Side-chain changes in a minibinder against MntR

The starting design was a 63-residue minibinder with three helices, set against a mostly helical surface of MntR, a transcriptional regulator from Bacillota.

Target sequence: MWILLSPSLEDYLEEIYRFHTSLGVVRVTDISHKLNVSLPSVTKAMRKLKALNYITYQKYGHIALTATGNETGKFLVRRNQIIQEFLLMLQANCNIAAEAEAIEHYLSKSTIGSFQALVVFMRKNPDVYQQFYAFLESCQMLDS

Starting design: MSEPERLVRAGRATRRRLEQGMFPEFAEANLERLLRRARDDPDAVAKLRELLEIVREAKRRQQ

Here is the predicted structure of the unmutated complex.
């Protein structure tokens, strides 16, 4: 049985990866503000991620990603993006980012791959997508 | 709201989805459909054609 990250720990690792790639530095205070959680909560989550070998502590409390942390963080960011692209393709009338965040933790890699495959298929087949859009119109799914 | 007004509103919603990250291929398909439905209303056609050009520009940039 593989050890899986909890939804909470996935959110922390995803934000660590995003700050690492965007700023080149990962600060506990930035994570605290982005996730709207207390600094002690961030510190507790960092200890768990370190114990699971996703991060290391550097001098002066700097956080660094391990190879495993980097690869997992990359996947978590890509997963979120795939779900948002899928919801946009479907014409979902919702807060796309919020819904992606709400469901992403509970989808298998296989399901994420299938979402991506369907999006790619529709991009390559615009006539099929036009039929789908016409169907949504006929069902009044686009009235709003 | 008249059908031409509904079609233009749907076109603007499509542009918003493009700005949120919808792939231009989907946005283009939407607007082409809306244009066919709006064909008898010159004002709606003009507005939807303007939106379609924005989407086609975005499509060219991704390639």
């Amino acid at each position: 049985m593989w050890i899986l990250l909890s939804p909470s720990l996935e959110d922390y690792l995803e934000e660590i990866y995003r700050f690492h790639t965007s700023l080149g530095v990962v600060r506990v205070t930035d994570i605290s503000h982005k996730l709207n959680v207390s600094l002690p909560s961030v510190t507790k989550a960092m200890r768990k991620l370190k114990a699971l070998n996703y991060i290391t502590y550097q001098k002066y409390g700097h956080i660094a990603l391990t190879a495993t942390g980097n690869e997992t963080g990359k996947f978590l960011v890509r997963r979120n993006q795939i779900i948002q692209e899928f919801l946009l393709m479907l014409q979902a009338n919702c807060n796309i980012a919020a819904e992606a965040e709400a469901i992403e933790h509970y989808l298998s890699k296989s399901t994420i791959g299938s979402f991506q495959a369907l999006v790619v298929f529709m991009r390559k087949n615009p006539d099929v997508y036009q039929q789908f859009y016409a169907f949504l119109e006929s069902c009044q799914m686009l009235d709003s | 709201m008249s059908e031409p007004e509904r079609l233009v509103r749907a076109g603007r919603a499509t542009r918003r989805r493009l700005e949120q990250g919808m792939f231009p291929e989907f946005a283009e398909a939407n607007l082409e459909r809306l244009l066919r439905r709006a064909r008898d209303d010159p004002d709606a056609v003009a507005k939807l054609r303007e939106l379609l050009e924005i989407v086609r520009e975005a499509k060219r940039r991704q390639q």

All structures here were computed, and whether a change helped or hurt binding was likewise predicted, with no measurement to confirm it.

From the binder's first helix, Arg17 lay against target Leu88 and Gln91, hydrogen bonding to the Gln91 side chain and the backbone of Gln91 and Ala92. Binder Gln20 and Met22 also met Leu88, and Phe23, in the loop with Met22, rested on target Glu85, Val119 and Arg123.

On the second helix, binder Phe26 sat among target Met89, Val119, Met122, Arg123 and Tyr129, while binder Glu25 formed a salt bridge with Arg123. Further along, binder Ala29, Asn30, Arg33, Arg36 and Arg37 faced the target helix stretching from Tyr129 to Glu137. The third helix supplied a hydrogen bond from Gln62 to target Arg123. Each trial altered the incumbent, meaning the best design so far, and was judged against it.

The first trial, N30A, had a positive predicted effect. Asn30, on the binder's second helix, had hydrogen bonded to target Gln91 and leaned on Tyr133. Alanine gave up the bond and kept the contact with the ring. It favors helices more than asparagine does and has no amide to strip of water, which may have outweighed the loss. N30A was carried forward.

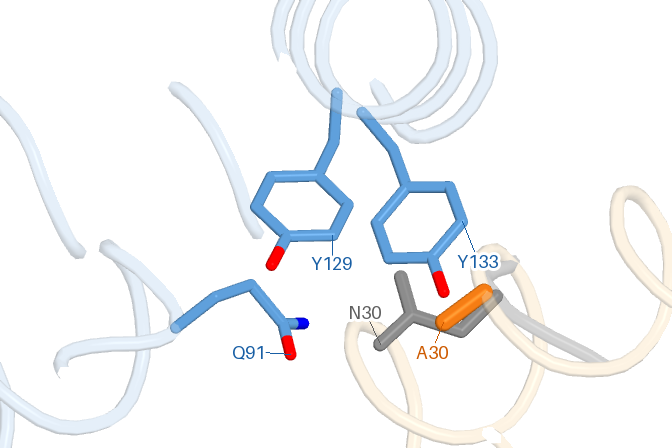
N30A, with the old side chain in gray, the new one in orange, and target Gln91, Tyr129 and Tyr133 in blue. These views use one predicted model apiece and draw its polar contacts as dashes; only those that persist from model to model count as bonds in the text.

Trial 2 made E25R, and the predicted effect was strongly negative. Binder Glu25 had paired with target Arg123, whereas the variant could not be placed reliably on the target. Reversing the charge probably turned an attraction into repulsion between arginines. The incumbent stayed.

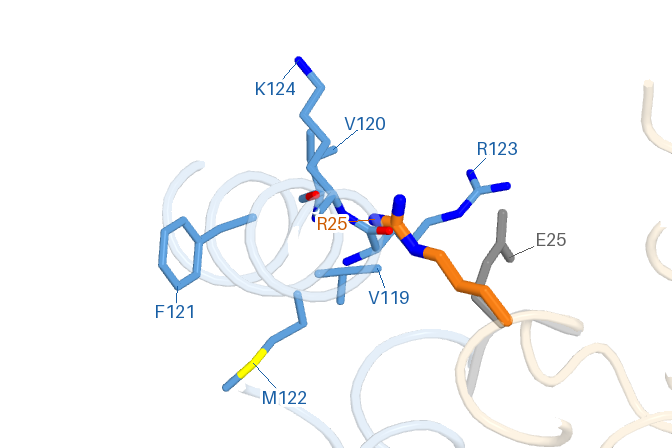
E25R laid onto the earlier design's pose, beside target residues Val119 through Lys124.

For F23Y, in trial 3, the predicted effect was neutral. Tyrosine preserved the loop's contacts with target Glu85, Val119 and Arg123 and added a hydrogen bond to Glu85, while binder Arg33 stopped packing against target Glu137. A new hydrogen bond often only repays the cost of taking its partners out of water, as may have happened here. Phe23 was retained.

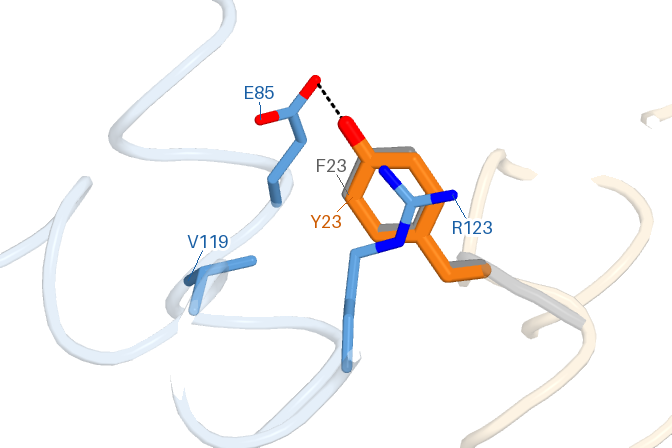
F23Y with target Glu85, Val119 and Arg123.

D40G, the fourth trial, made essentially no predicted difference. Neither aspartate nor glycine at this binder loop position had lasting contact with the target, which fit the outcome. Binder Arg33 again lost its packing against target Glu137, and the change was not kept.

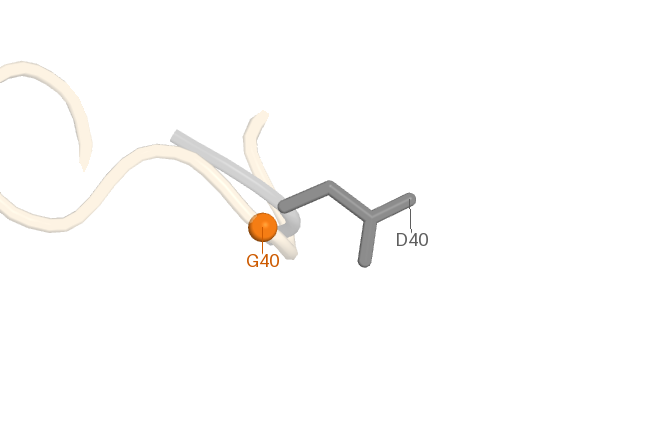
D40G, with no target residue near enough to be drawn.

Trial 5 introduced R6Y, with a large negative predicted effect. Arg6, on the binder's first helix, had made no persistent contact with the target, yet the variant had no dependable bound arrangement. The contacts did not explain this result, and Arg6 stayed.

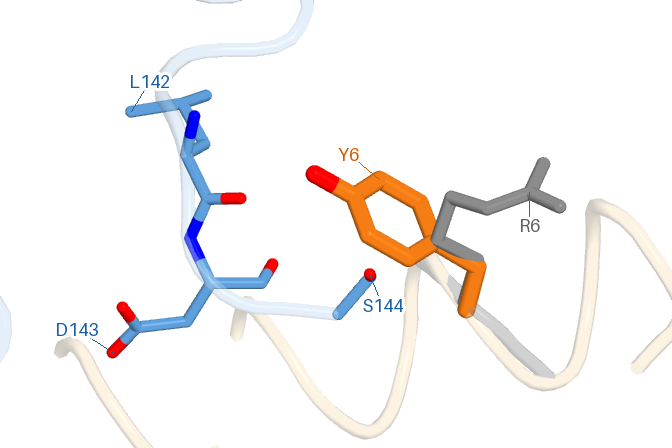
R6Y overlaid on the earlier design's pose, with target Leu142, Asp143 and Ser144.

In trial 6 the change was M22Y, and its predicted effect was sharply negative. Met22 in the binder's loop had rested on target Leu88. Tyrosine reached target Gln84 and Glu85 as well, but the binder now sat differently. The rigid ring may not have fitted where flexible methionine did, so touching more of the target did not mean a better fit. The change was dropped.

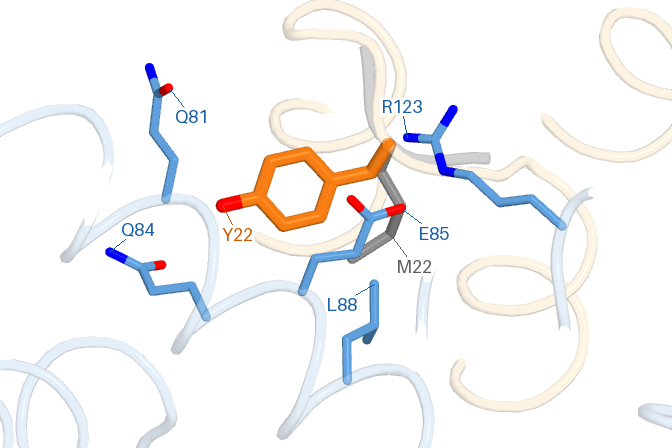
M22Y with the old binder laid onto the new pose, near target Gln84, Glu85 and Leu88.

R37Y followed in trial 7 and had a strongly negative predicted effect. Arg37, on the binder's second helix, had formed a salt bridge with target Glu137, and with tyrosine the binder's placement became uncertain. The bulky ring may have been hard to accommodate, though there were no trustworthy new contacts to show it. The incumbent was unchanged.

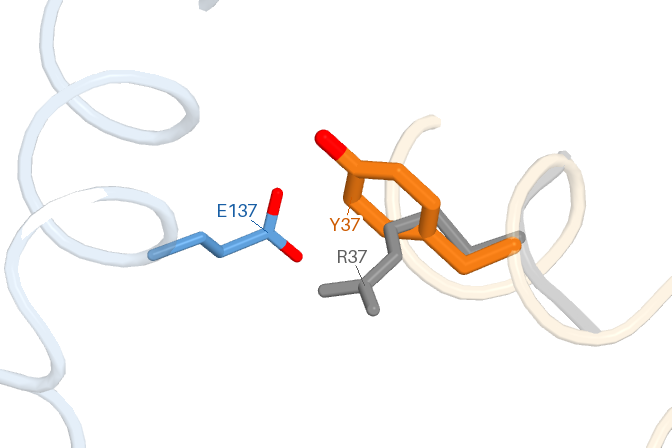
R37Y set onto the earlier design's pose, beside target Glu137.

Trial 8 tested F23K, for which the predicted effect was heavily negative. The binder's phenyl ring had covered target Val119 between Glu85 and Arg123, and the lysine variant found no clear seat. Although lysine could in principle pair with Glu85, it probably offered Val119 too little nonpolar surface and brought a like charge near Arg123. It was discarded.

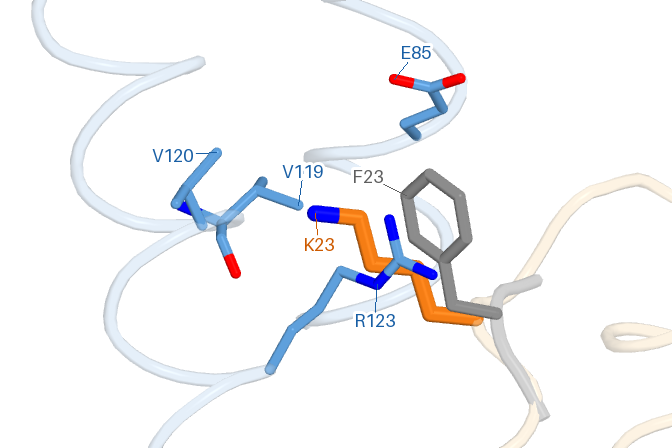
F23K laid onto the earlier design's pose, with target Glu85, Val119, Val120 and Arg123.

With F23M, in trial 9, the predicted effect was negative. Methionine still met target Glu85, Val119 and Arg123. Elsewhere, binder Glu25 gained packing against target Arg123, and binder Arg33 lost it against target Glu137. Taken with tyrosine and lysine, this suggested that a nonpolar chain could partly fill the site but a flat aromatic ring suited it better. Phe23 remained.

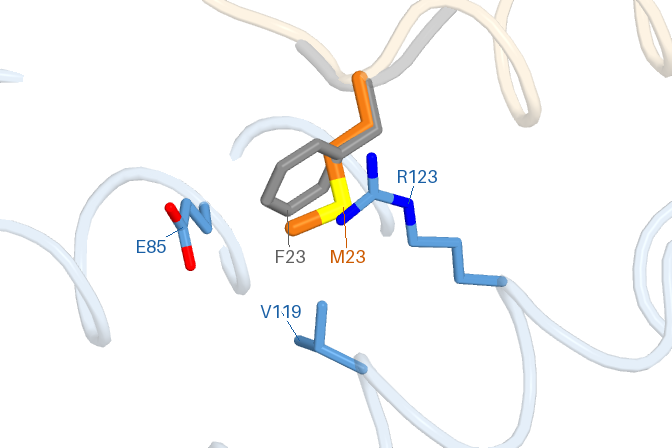
F23M beside target Glu85, Val119 and Arg123.

The tenth trial, R17E, produced a large negative predicted effect. In the incumbent, Arg17 lay along target Leu88 and Gln91 and hydrogen bonded to both the side chain and backbone of Gln91. The variant gave no credible model of the complex. Glutamate is shorter and cannot donate hydrogen bonds to backbone carbonyls, so it probably could not anchor the first helix. Arg17 was kept.

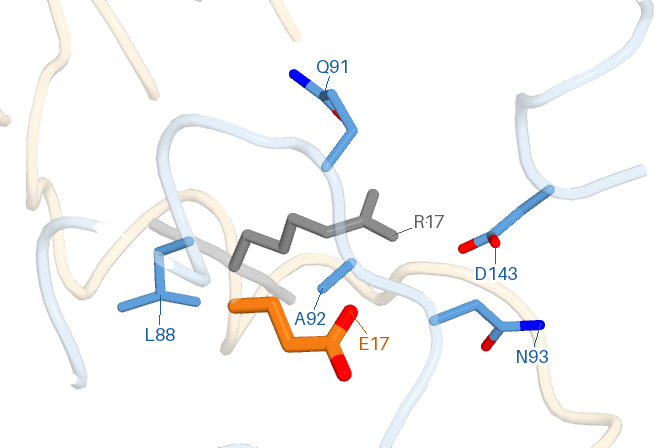
R17E overlaid on the earlier design's pose, with target Leu88, Gln91, Ala92 and Asp143.

Trial 11 was M22Q, and the predicted effect was markedly negative. Binder Met22 had lain against target Leu88, but with glutamine the binding geometry was unresolved. The two side chains are similar in length, so the likely difficulty was a polar amide facing leucine's hydrocarbon surface. The incumbent held.

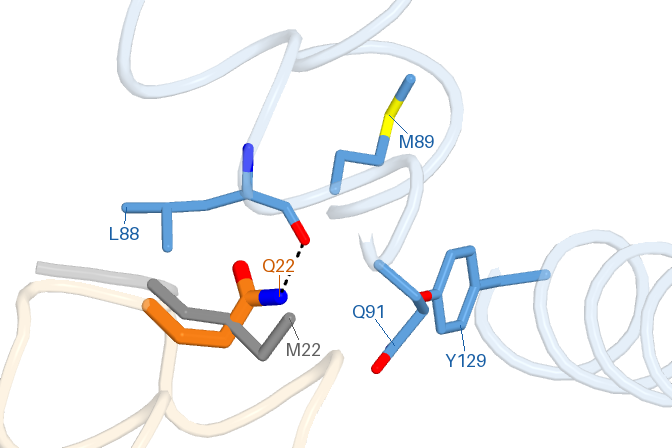
M22Q with target Leu88, Met89, Gln91 and Tyr129.

Q20T, in trial 12, had a strongly negative predicted effect. Gln20 had reached from the binder's first helix to target Leu88, and the threonine variant could not be positioned with any certainty. Threonine is shorter and branches next to the backbone, so it may have fallen short of the leucine or strained the helix. It was not adopted.

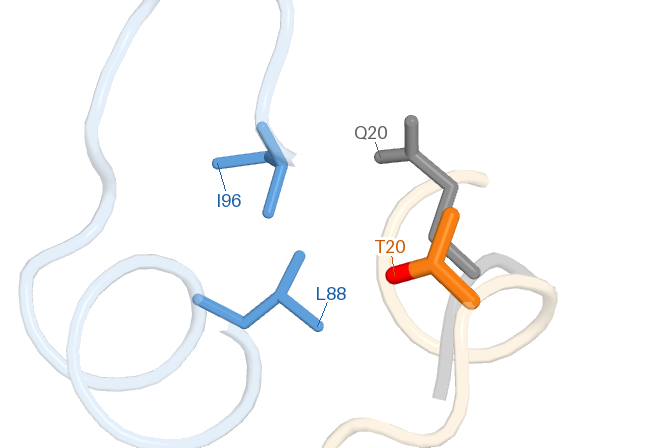
Q20T set onto the earlier design's pose, near target Leu88 and Ile96.

Trial 13 made A29V, and the predicted effect was positive. Ala29, on the binder's second helix, had touched target Tyr129 and Gln130, with a backbone hydrogen bond to Gln130. Valine kept both neighbors, although that bond disappeared, as did the one from binder Arg36 to Gln130. Its extra methyl groups plausibly filled the space against the target helix more snugly. The incumbent became A29V/N30A.

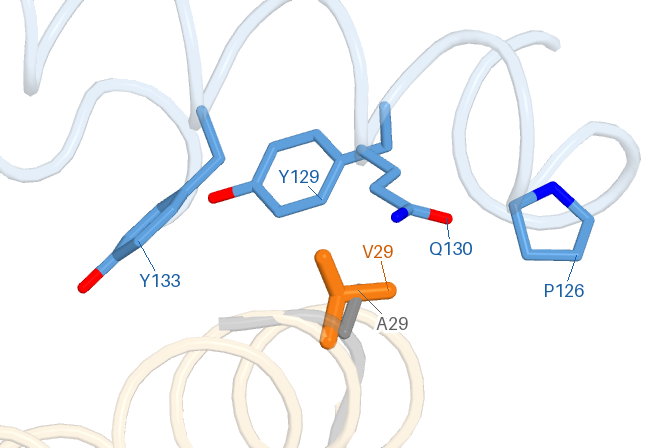
A29V with target Pro126, Tyr129, Gln130 and Tyr133.

For Q20W, in trial 14, the predicted effect was large and negative. Where binder Gln20 had rested on target Leu88, tryptophan only grazed it, and binder Arg17 lost its hydrogen bond to the backbone of target Ala92. Together with the threonine result, this suggested that position 20 needed a slender, flexible side chain to reach Leu88 without disturbing its neighbors. Gln20 stayed.

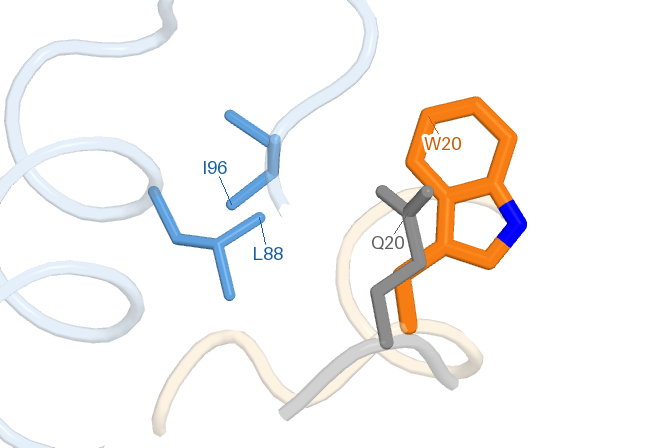
Q20W beside target Leu88 and Ile96.

F26W came in trial 15, with a sharply negative predicted effect. Tryptophan kept the contacts of binder Phe26 with target Met89, Met122, Arg123 and Tyr129 but missed Val119. Binder Phe23 also lost Val119, binder Gln20 moved from target Leu88 to Ile96, and binder Gln62 lost its hydrogen bond to Arg123. The larger ring seemed to overfill the pocket and shift the surrounding interface. It was set aside.

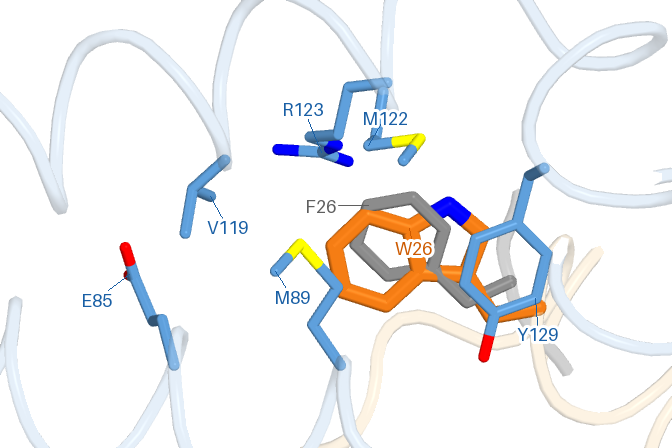
F26W among target Met89, Val119, Met122, Arg123 and Tyr129.

Trial 16 introduced R17Q, whose predicted effect was strongly negative. In this incumbent, Arg17 lay against target Leu88 and Gln91, hydrogen bonded to Gln91 and Ala92, and formed a salt bridge with Asp143. Glutamine retained only the Leu88 contact, and binder Gln20 came away from that leucine. As with glutamate, the likely shortfall was the absence of arginine's reach and its charged, hydrogen-donating tip. The incumbent stood.

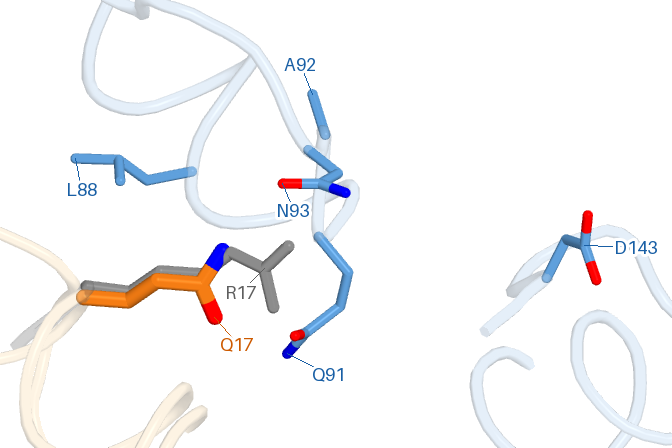
R17Q with target Leu88, Gln91, Ala92 and Asp143.

In trial 17, F26Q had a heavily negative predicted effect. Binder Phe26 had occupied the largely nonpolar pocket around target Met89, Val119, Met122 and Tyr129, and no convincing placement emerged with glutamine. A smaller, polar side chain would probably leave that pocket underfilled and its own amide without partners. Phenylalanine, which appeared to match in both size and character, was retained.

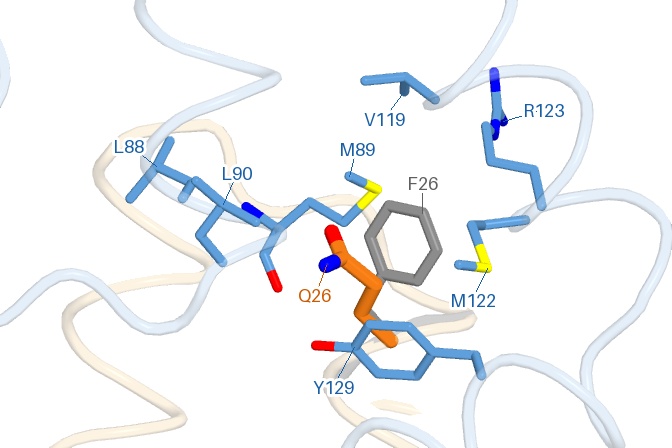
F26Q laid onto the earlier design's pose, with target Met89, Val119, Met122, Arg123 and Tyr129.

Trial 18 tested R37V, and the predicted effect was roughly neutral. The salt bridge from binder Arg37 to target Glu137 gave way to a glancing contact, while binder Val29 gained contact with target Pro126. The bridge therefore seemed dispensable, and the earlier result with tyrosine more likely reflected the ring than the missing charge. The incumbent kept Arg37.

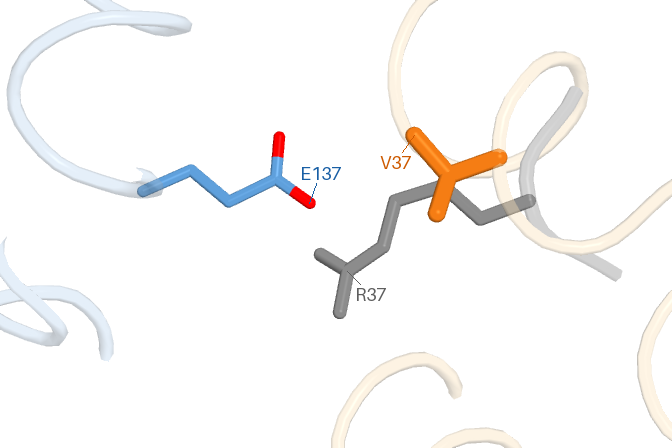
R37V beside target Glu137.

R33Y, in trial 19, had a positive predicted effect. Binder Arg33 had stretched across target Tyr133, Ala134 and Glu137, forming a salt bridge with the glutamate. Tyrosine covered the same residues without the bridge. In addition, binder Val29 now met target Pro126 and binder Leu34 met target Tyr133. The ring may have matched this partly nonpolar patch better and let the second helix settle against it. The change was kept.

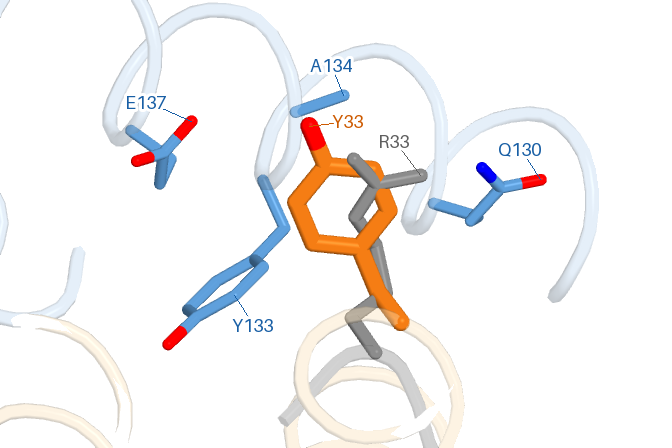
R33Y with target Gln130, Tyr133, Ala134 and Glu137.

The best design overall was thus A29V/N30A/R33Y, with all its changes on the second helix. Their combined predicted effect relative to the start was large and positive, and the interface was modelled with confidence. In that model the first helix also reached the target's tail, where binder Arg9 formed a salt bridge with target Asp143 and binder Ala10 touched target Leu142.

Final design: MSEPERLVRAGRATRRRLEQGMFPEFAEVALEYLLRRARDDPDAVAKLRELLEIVREAKRRQQ

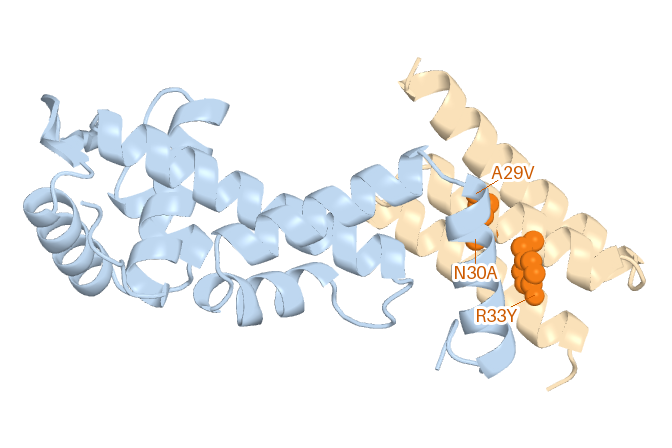
The whole final complex, with the target in pale blue, the binder in pale orange, and side chains that differ from the start as orange spheres.

The predictions favored a binder built around a closely fitted aromatic center. Binder position 26 called for phenylalanine in the pocket lined by target Met89, Val119, Met122 and Tyr129, and position 23 for phenylalanine or tyrosine over target Val119. Around them, the preferred binder residues were arginine at 17 to bond with the target loop at Gln91 and Ala92, slender glutamine at 20 and methionine at 22 against target Leu88, and glutamate at 25 opposite target Arg123.

Along the target helix from Pro126 to Glu137, the predictions favored close packing over polar links, with valine at binder position 29, alanine at 30 and tyrosine at 33, while position 37 accepted arginine or valine. They argued against reversing the charge at 17 or 25, shortening the side chain at 17 or 20, putting flexible polar side chains at 22, 23 or 26, and introducing bulkier rings at 6, 20, 22, 26 or 37.